The surface covered by this antibody Fv joined a set of strands, a helix and nearby loops, mixing charged and hydrophobic side chains. It belonged to the FDX-ACB domain of the phenylalanine–tRNA ligase beta subunit from Xanthomonas euvesicatoria pv. vesicatoria.

Target sequence: SRFPSVRRDLAFLVPDEVSWAAVSASVRTTVGPLLREVQLFDRYVGQGVEPGFKSLAMGLILQDNSRTLTDRDVDAVVTDVVAVIEREHRARIR

Starting design: VH: EVQLVQSGAEVKKPGSSVKVSCKASGGNFSRFDISWVRQAPGQGLEWMGGIILIRGTTNYAQKFQGRVTITADESTSTAYMELSSLRSEDTAVYYCARLGISYLDDGRNSWGQGTLVTVSS VL: NFMLTQPHSVSESPGKTVTISCTRSSGSIDSHYVYWYQQRPGSAPTTVIYRDDERPSGVPDRFSGSIDSSSNSASLTISGLKTEDEADYYCQSTDPSGTIYVFGGGTKLTVL

Structure prediction before any mutation:
Amino acid sequence: SRFPSVRRDLAFLVPDEVSWAAVSASVRTTVGPLLREVQLFDRYVGQGVEPGFKSLAMGLILQDNSRTLTDRDVDAVVTDVVAVIEREHRARIR
Amino acid sequence: EVQLVQSGAEVKKPGSSVKVSCKASGGNFSRFDISWVRQAPGQGLEWMGGIILIRGTTNYAQKFQGRVTITADESTSTAYMELSSLRSEDTAVYYCARLGISYLDDGRNSWGQGTLVTVSS
Amino acid sequence: NFMLTQPHSVSESPGKTVTISCTRSSGSIDSHYVYWYQQRPGSAPTTVIYRDDERPSGVPDRFSGSIDSSSNSASLTISGLKTEDEADYYCQSTDPSGTIYVFGGGTKLTVL
């Protein structure tokens, strides 16, 4: 694309049994063609994380082939992503 | 509430380096975007650079590229800014600031109290 | 990179309304959020507007932000001016990649 991509990062807790594959699938379905890539770049258990949960950090790489995305466009997408992972995977944004 | 407390004032000679600390309390330090902003006497705010702690990546204003290093220690919830090859023009108050955390920015940005660095011969 | 240009100073009487402009030299003002900071003498800055037009908790609703695409500018409007509003005000936005922050030159508000 001729237009720049935009990255947003999210950190969240999910139950241990929730896979990254399940989270990423929900994200890809929700965002659709604006999602260039979703990346898991950190995974943490231990001090500060409730037993039975793990902390994941993901990067959302967003891009439109026809225009430059604005911060508002991107944040609207992030809001939808948060809603779906909270609903489908019991995520808690941290 | 997030609070940022900076190290004390310093007097430095030209050619030396200074390292200013910024200790955070409250909030989740690993999610912070910490910026360093300076203000010379009687002048405006000048962004120097920042660190995105969730990824550990740094970005620097071109003017300071090569002279500034921004780091963080998550075990102590402390960010650092080191400015090298100091000149008299670097005399300023140096602030750390949490300018936002991703889409969850609630406008409760925090600024440290500022650290006066005086560069004199 | 780009610049954010603000008037050097503005003044107005208590109870009146003042508007401080912030004009972006290149790229669209609409593309990236504008933040506004208040700095009283001898103090660190504090945020009065984030994400163009939102107020942090504790900031009075007489502070408002707006975006004007046609002039490629943002504005901070303070109604019902009080003497405590006397301060320097800075706008801030980012470069097209969203990684480099730029502050406006600052505006000294005097309340007469």

All structures and outcomes here were model predictions, untested by experiment. Numbering ran sequentially along each chain. Initially, heavy-chain Ile54 and Arg55 lay on the target's strands, while heavy-chain Tyr103 and two light-chain loops met the helix.

The first variant changed heavy-chain Arg55 to Asn and light-chain Tyr33 to Asp, and was predicted to bind far worse than the start. Arg55 had formed a salt bridge with target Asp9, and Tyr33 had hydrogen-bonded to target Asp71 and Asp75. Another carboxylate might have repelled those two acids, but no reliable pose emerged.

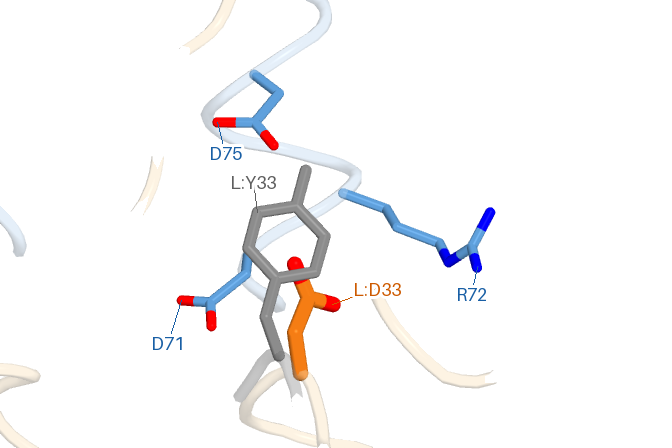
Light-chain Tyr33 (old side chain, gray) to Asp (new, orange), with target Asp71, Arg72 and Asp75 (blue). Here and below, any dashes link polar atoms that lie close in one sampled model; the text follows the consensus of the predictions, so the two can differ.

With light-chain Ser31 to Tyr and Asp53 to Trp, the modelled interface improved. Tyr31 kept the backbone hydrogen bond to target Asp71 and added packing against target Thr68 and Thr70. Position 53 traded its salt bridge with target Arg72 for packing. Either ring may have helped by burying more surface, and both were carried forward.

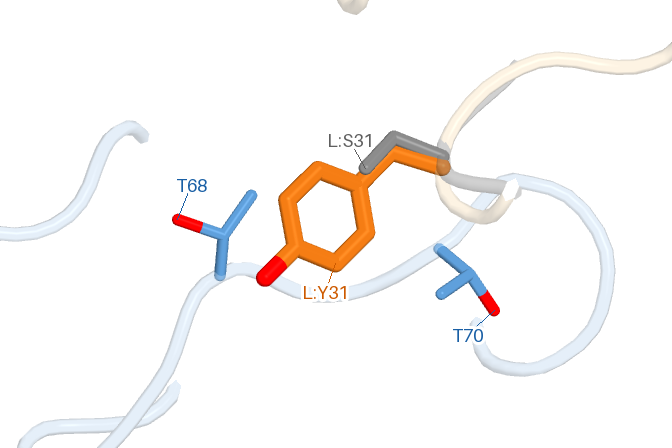
Light-chain Ser31 to Tyr, with target Thr68 and Thr70.

Changing light-chain His32 to Lys and Pro96 to Ser was predicted to be advantageous. His32 had only grazed target Asp71, whereas lysine formed a salt bridge with it, and light-chain Glu54 gained one with target Arg72. Position 96 made no lasting contact either way, so charge pairing seemed the likelier explanation. Both changes joined the best design so far.

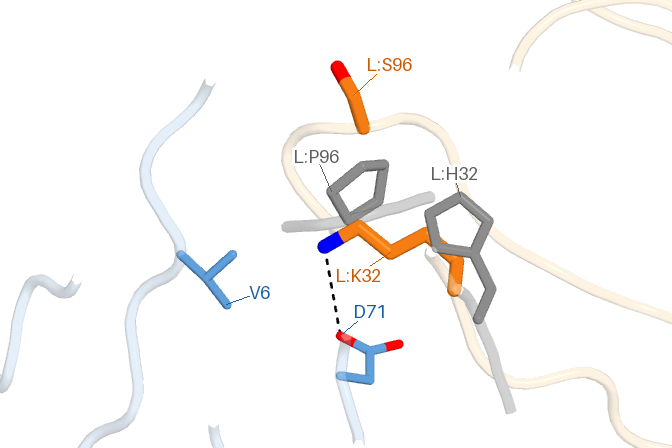
Light-chain His32 to Lys and Pro96 to Ser, with target Val6 and Asp71.

Heavy-chain Leu104 to Thr with light-chain Lys32 to Arg was disfavored by the calculation and set aside. Arginine kept the bridge to target Asp71, but threonine largely lost leucine's packing against target Leu10 and Ile93, and the pose shifted. The smaller, polar side chain probably suited that hydrophobic patch less well.

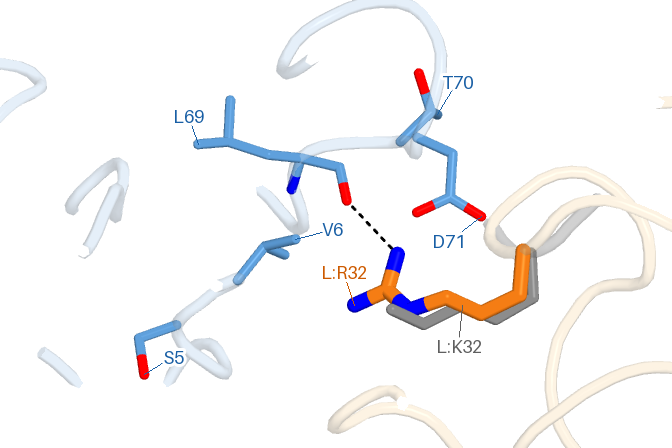
Light-chain Lys32 to Arg, with target Leu69, Thr70 and Asp71.

A variant changing both heavy-chain Arg55 and light-chain Trp53 to Asn was less likely to bind, by the model, than the best design so far. Hydrogen bonds replaced Arg55's salt bridge to target Asp9 and Trp53's packing against target Arg72. The short, neutral amides apparently could not make up the difference.

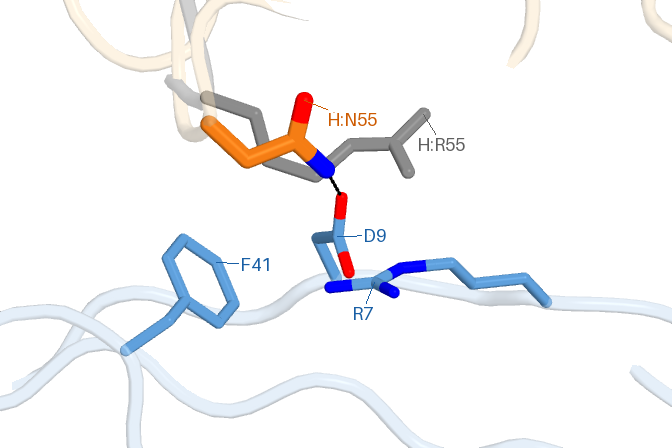
Heavy-chain Arg55 to Asn, with target Arg7, Asp9 and Phe41.

After heavy-chain Arg31 to Tyr and Ile54 to Asn, the modelled interface deteriorated. Position 31 gave up its hydrogen bond to the backbone of target Arg94 and settled against target Ala11, Phe41, Asp42 and Ala57. Position 54 hydrogen-bonded to target Asp9 instead of packing against it. The new contacts did not explain the decline.

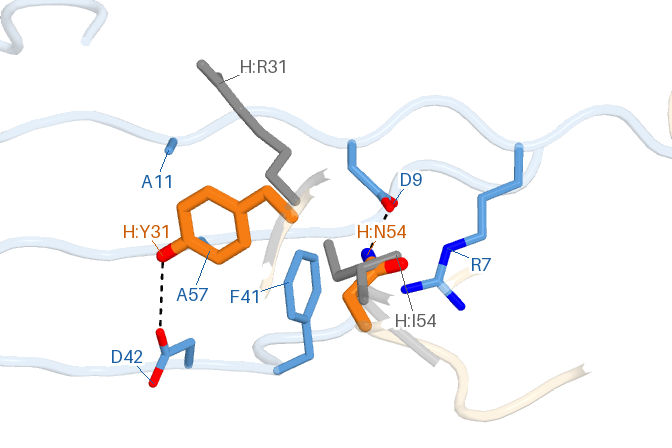
Heavy-chain Arg31 to Tyr and Ile54 to Asn, with target Asp9, Phe41 and Asp42, the old binder overlaid on the new pose.

Light-chain Asp30 to His with Trp53 to Glu was strongly disfavored by the calculation. His30 rested against target Thr70, which aspartate had only brushed. Glu53 replaced tryptophan's packing with a salt bridge to target Arg72, but light-chain Glu54 lost its own, suggesting that the neighboring acids competed.

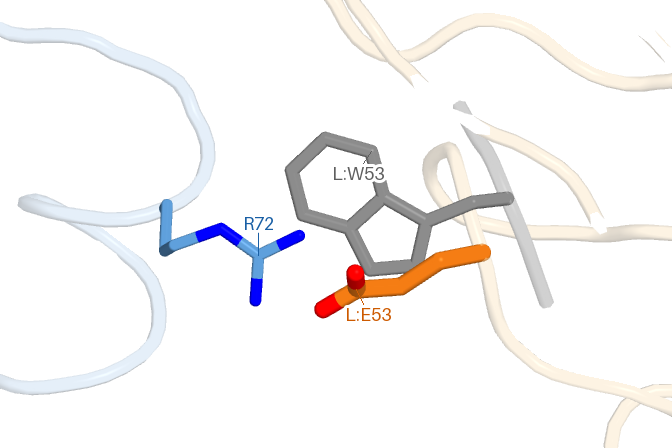
Light-chain Trp53 to Glu, with target Arg72.

Changing heavy-chain Arg55 to Glu and Tyr103 to Ser was predicted to be very damaging. The changes reversed a charge paired with target Asp9 and removed a ring lying across target Asp75, Val78 and Thr79. Either could have mattered, but the variant could not be placed reliably.

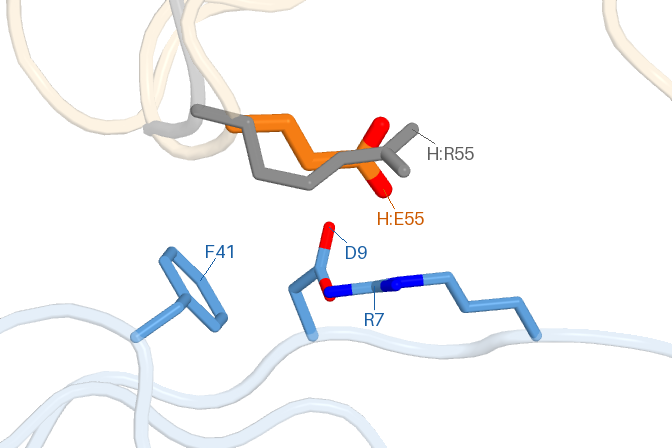
Heavy-chain Arg55 to Glu, overlaid on the earlier pose, with target Arg7, Asp9 and Phe41.

With light-chain Tyr31 to Asp and Trp53 to Asn, the antibody was predicted to bind worse. Asp31 preserved tyrosine's contacts with target Thr68 and Asp71, whereas Asn53 scarcely reached target Arg72, which also lost its bridge to light-chain Glu54. This pointed tentatively to the missing tryptophan.

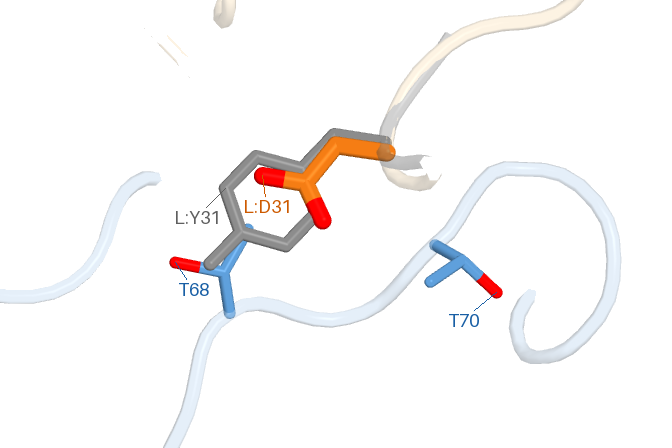
Light-chain Tyr31 to Asp, with target Thr68 and Thr70.

Heavy-chain Asn28 to Leu and Arg55 to Asp made binding less likely, by the model. Leu28 turned a faint contact with target Arg94 into packing. Asp55 paired with target Arg7 but sat near the like-charged target Asp9, reversing arginine's arrangement. Pairing with Asp9 appeared preferable.

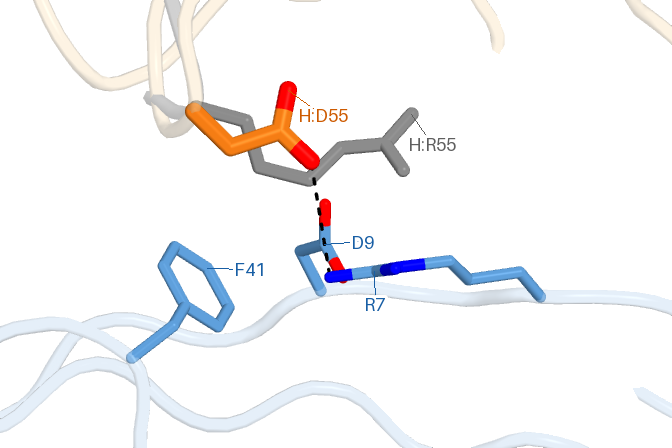
Heavy-chain Arg55 to Asp, with target Arg7, Asp9 and Phe41.

Heavy-chain Ile54 to Tyr with Tyr103 to Thr was predicted to be damaging. Tyr54 lay against target Asp9 and Phe41 as isoleucine had. Thr103, probably too short to reach the helix, lost both the packing there and the hydrogen bond to target Thr79.

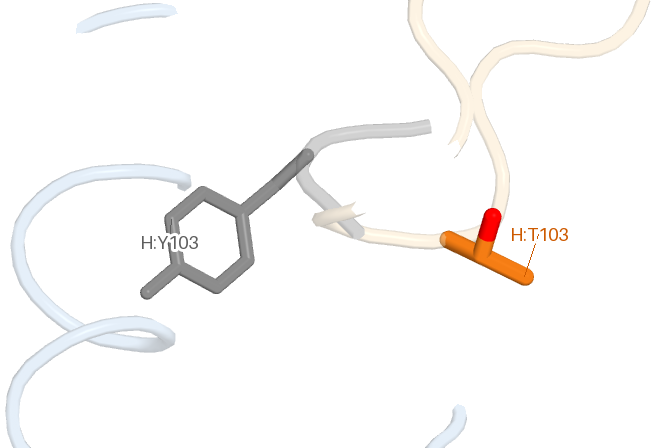
Heavy-chain Tyr103 to Thr, the old binder overlaid on the new pose, with no target residue near enough to draw.

The variant carrying light-chain Tyr33 to Asn and Trp53 to Tyr was much less likely to bind, by the model. No dependable pose emerged. Position 53 stayed aromatic, so the likelier cost was removing Tyr33, which had spanned target Asp71, Arg72 and Asp75.

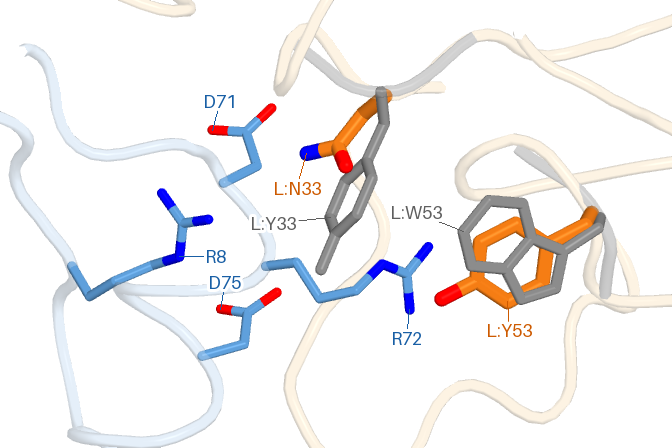
Light-chain Tyr33 to Asn and Trp53 to Tyr, overlaid on the earlier pose, with target Asp71, Arg72 and Asp75.

With heavy-chain Ile54 to Phe and light-chain Lys32 to Ser, the modelled interface deteriorated sharply. Serine lost the salt bridge to target Asp71. Phe54 added contact with target Arg7, but heavy-chain Arg55 lost its bridge to target Asp9, perhaps crowded by the ring.

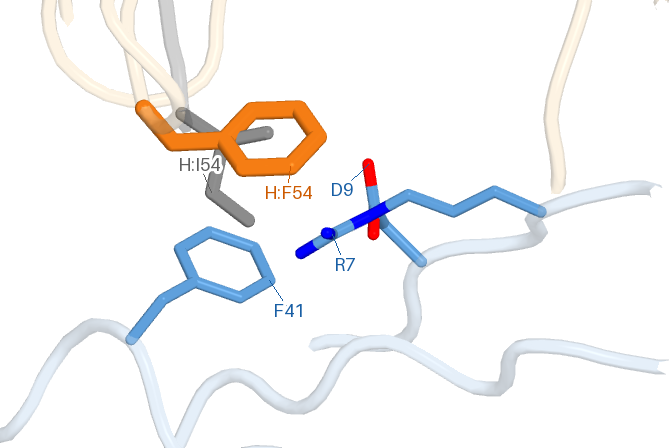
Heavy-chain Ile54 to Phe, with target Arg7, Asp9 and Phe41, the old binder overlaid on the new pose.

Heavy-chain Ile54 to Lys with light-chain Arg51 to Asp was disfavored by the calculation. Lys54 still touched target Phe41 but no longer target Asp9, despite their opposite charges. Asp51 kept the backbone hydrogen bond to target Arg72 but sat near target Asp75, a plausible source of repulsion.

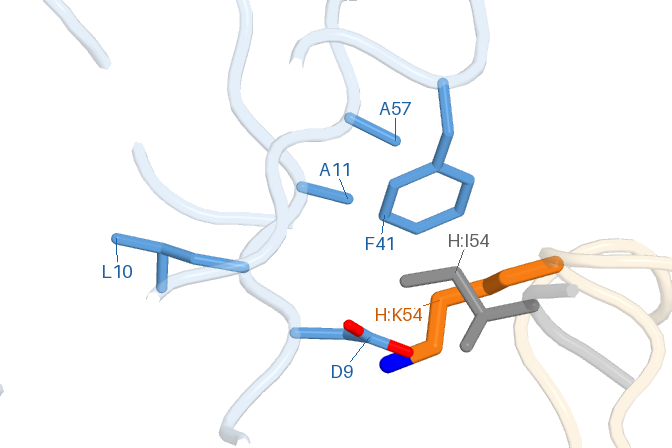
Heavy-chain Ile54 to Lys, with target Asp9, Ala11 and Phe41.

Changing heavy-chain Ile54 to Leu and light-chain Tyr31 to Gly gave a variant predicted to bind far worse. The antibody shifted: position 54 left the strands for target Val84, and position 31 left target Thr68 and Asp71 for target Arg90. Glycine's flexibility or leucine's different branching may have unsettled the fit.

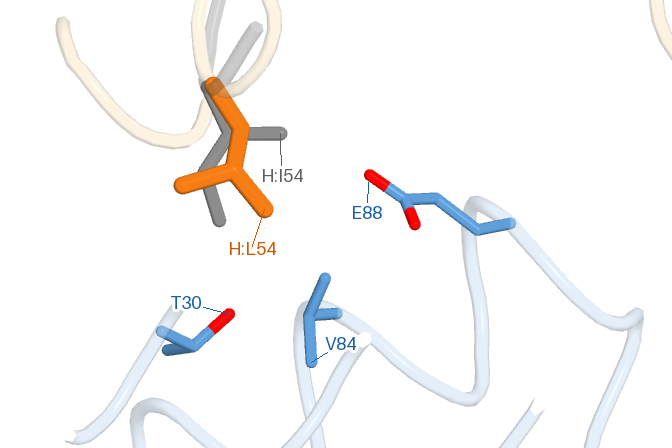
Heavy-chain Ile54 to Leu, with target Thr30, Val84 and Glu88, the old binder overlaid on the new pose.

Heavy-chain Ile54 to Gln with light-chain Tyr33 to Asn was predicted to be highly damaging. Polar amides replaced side chains that had packed against the strands and helix, respectively. Both patches may have suffered, though there was no trustworthy pose to inspect.

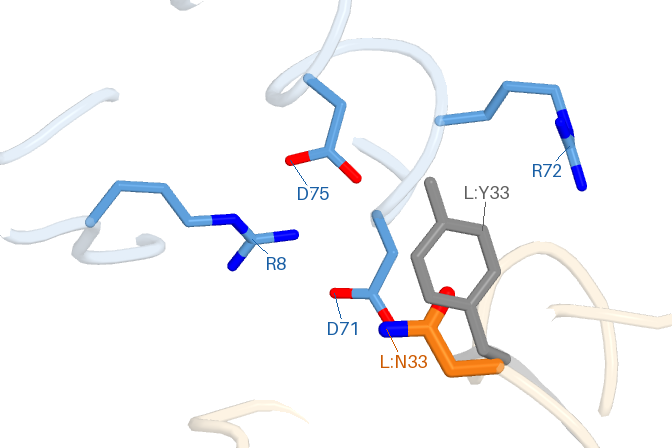
Light-chain Tyr33 to Asn, overlaid on the earlier pose, with target Asp71, Arg72 and Asp75.

The best design overall was the third variant, carrying light-chain Ser31 to Tyr, His32 to Lys, Asp53 to Trp and Pro96 to Ser. It was predicted to bind far better than the start, with moderate confidence in its modelled interface.

Final design: VH: EVQLVQSGAEVKKPGSSVKVSCKASGGNFSRFDISWVRQAPGQGLEWMGGIILIRGTTNYAQKFQGRVTITADESTSTAYMELSSLRSEDTAVYYCARLGISYLDDGRNSWGQGTLVTVSS VL: NFMLTQPHSVSESPGKTVTISCTRSSGSIDYKYVYWYQQRPGSAPTTVIYRDWERPSGVPDRFSGSIDSSSNSASLTISGLKTEDEADYYCQSTDSSGTIYVFGGGTKLTVL

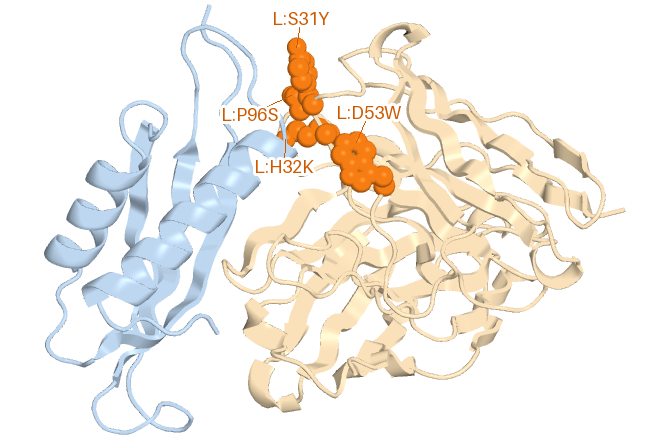
The final complex, with the target pale blue, the binder pale orange and changed side chains as orange spheres.

Along the target's helix and adjoining loop, the predictions favored aromatic packing supported by matched charges. That meant light-chain Tyr31 against target Thr68, light-chain Lys32 paired with target Asp71, and light-chain Tyr33 and heavy-chain Tyr103 around target Asp75. At target Arg72, they favored light-chain Trp53 between the acidic light-chain Asp52 and Glu54. Elsewhere they favored hydrophobic heavy-chain Ile54 on target Phe41, heavy-chain Leu104 on target Leu10 and Ile93, heavy-chain Arg55 paired with target Asp9, and heavy-chain Arg31 bonded to the backbone of target Arg94.

The calculation disfavored shrinking those aromatic residues, replacing heavy-chain Ile54, or placing acids beside target Asp9 or Asp75. Because every variant carried two changes, each single-position preference remained an inference.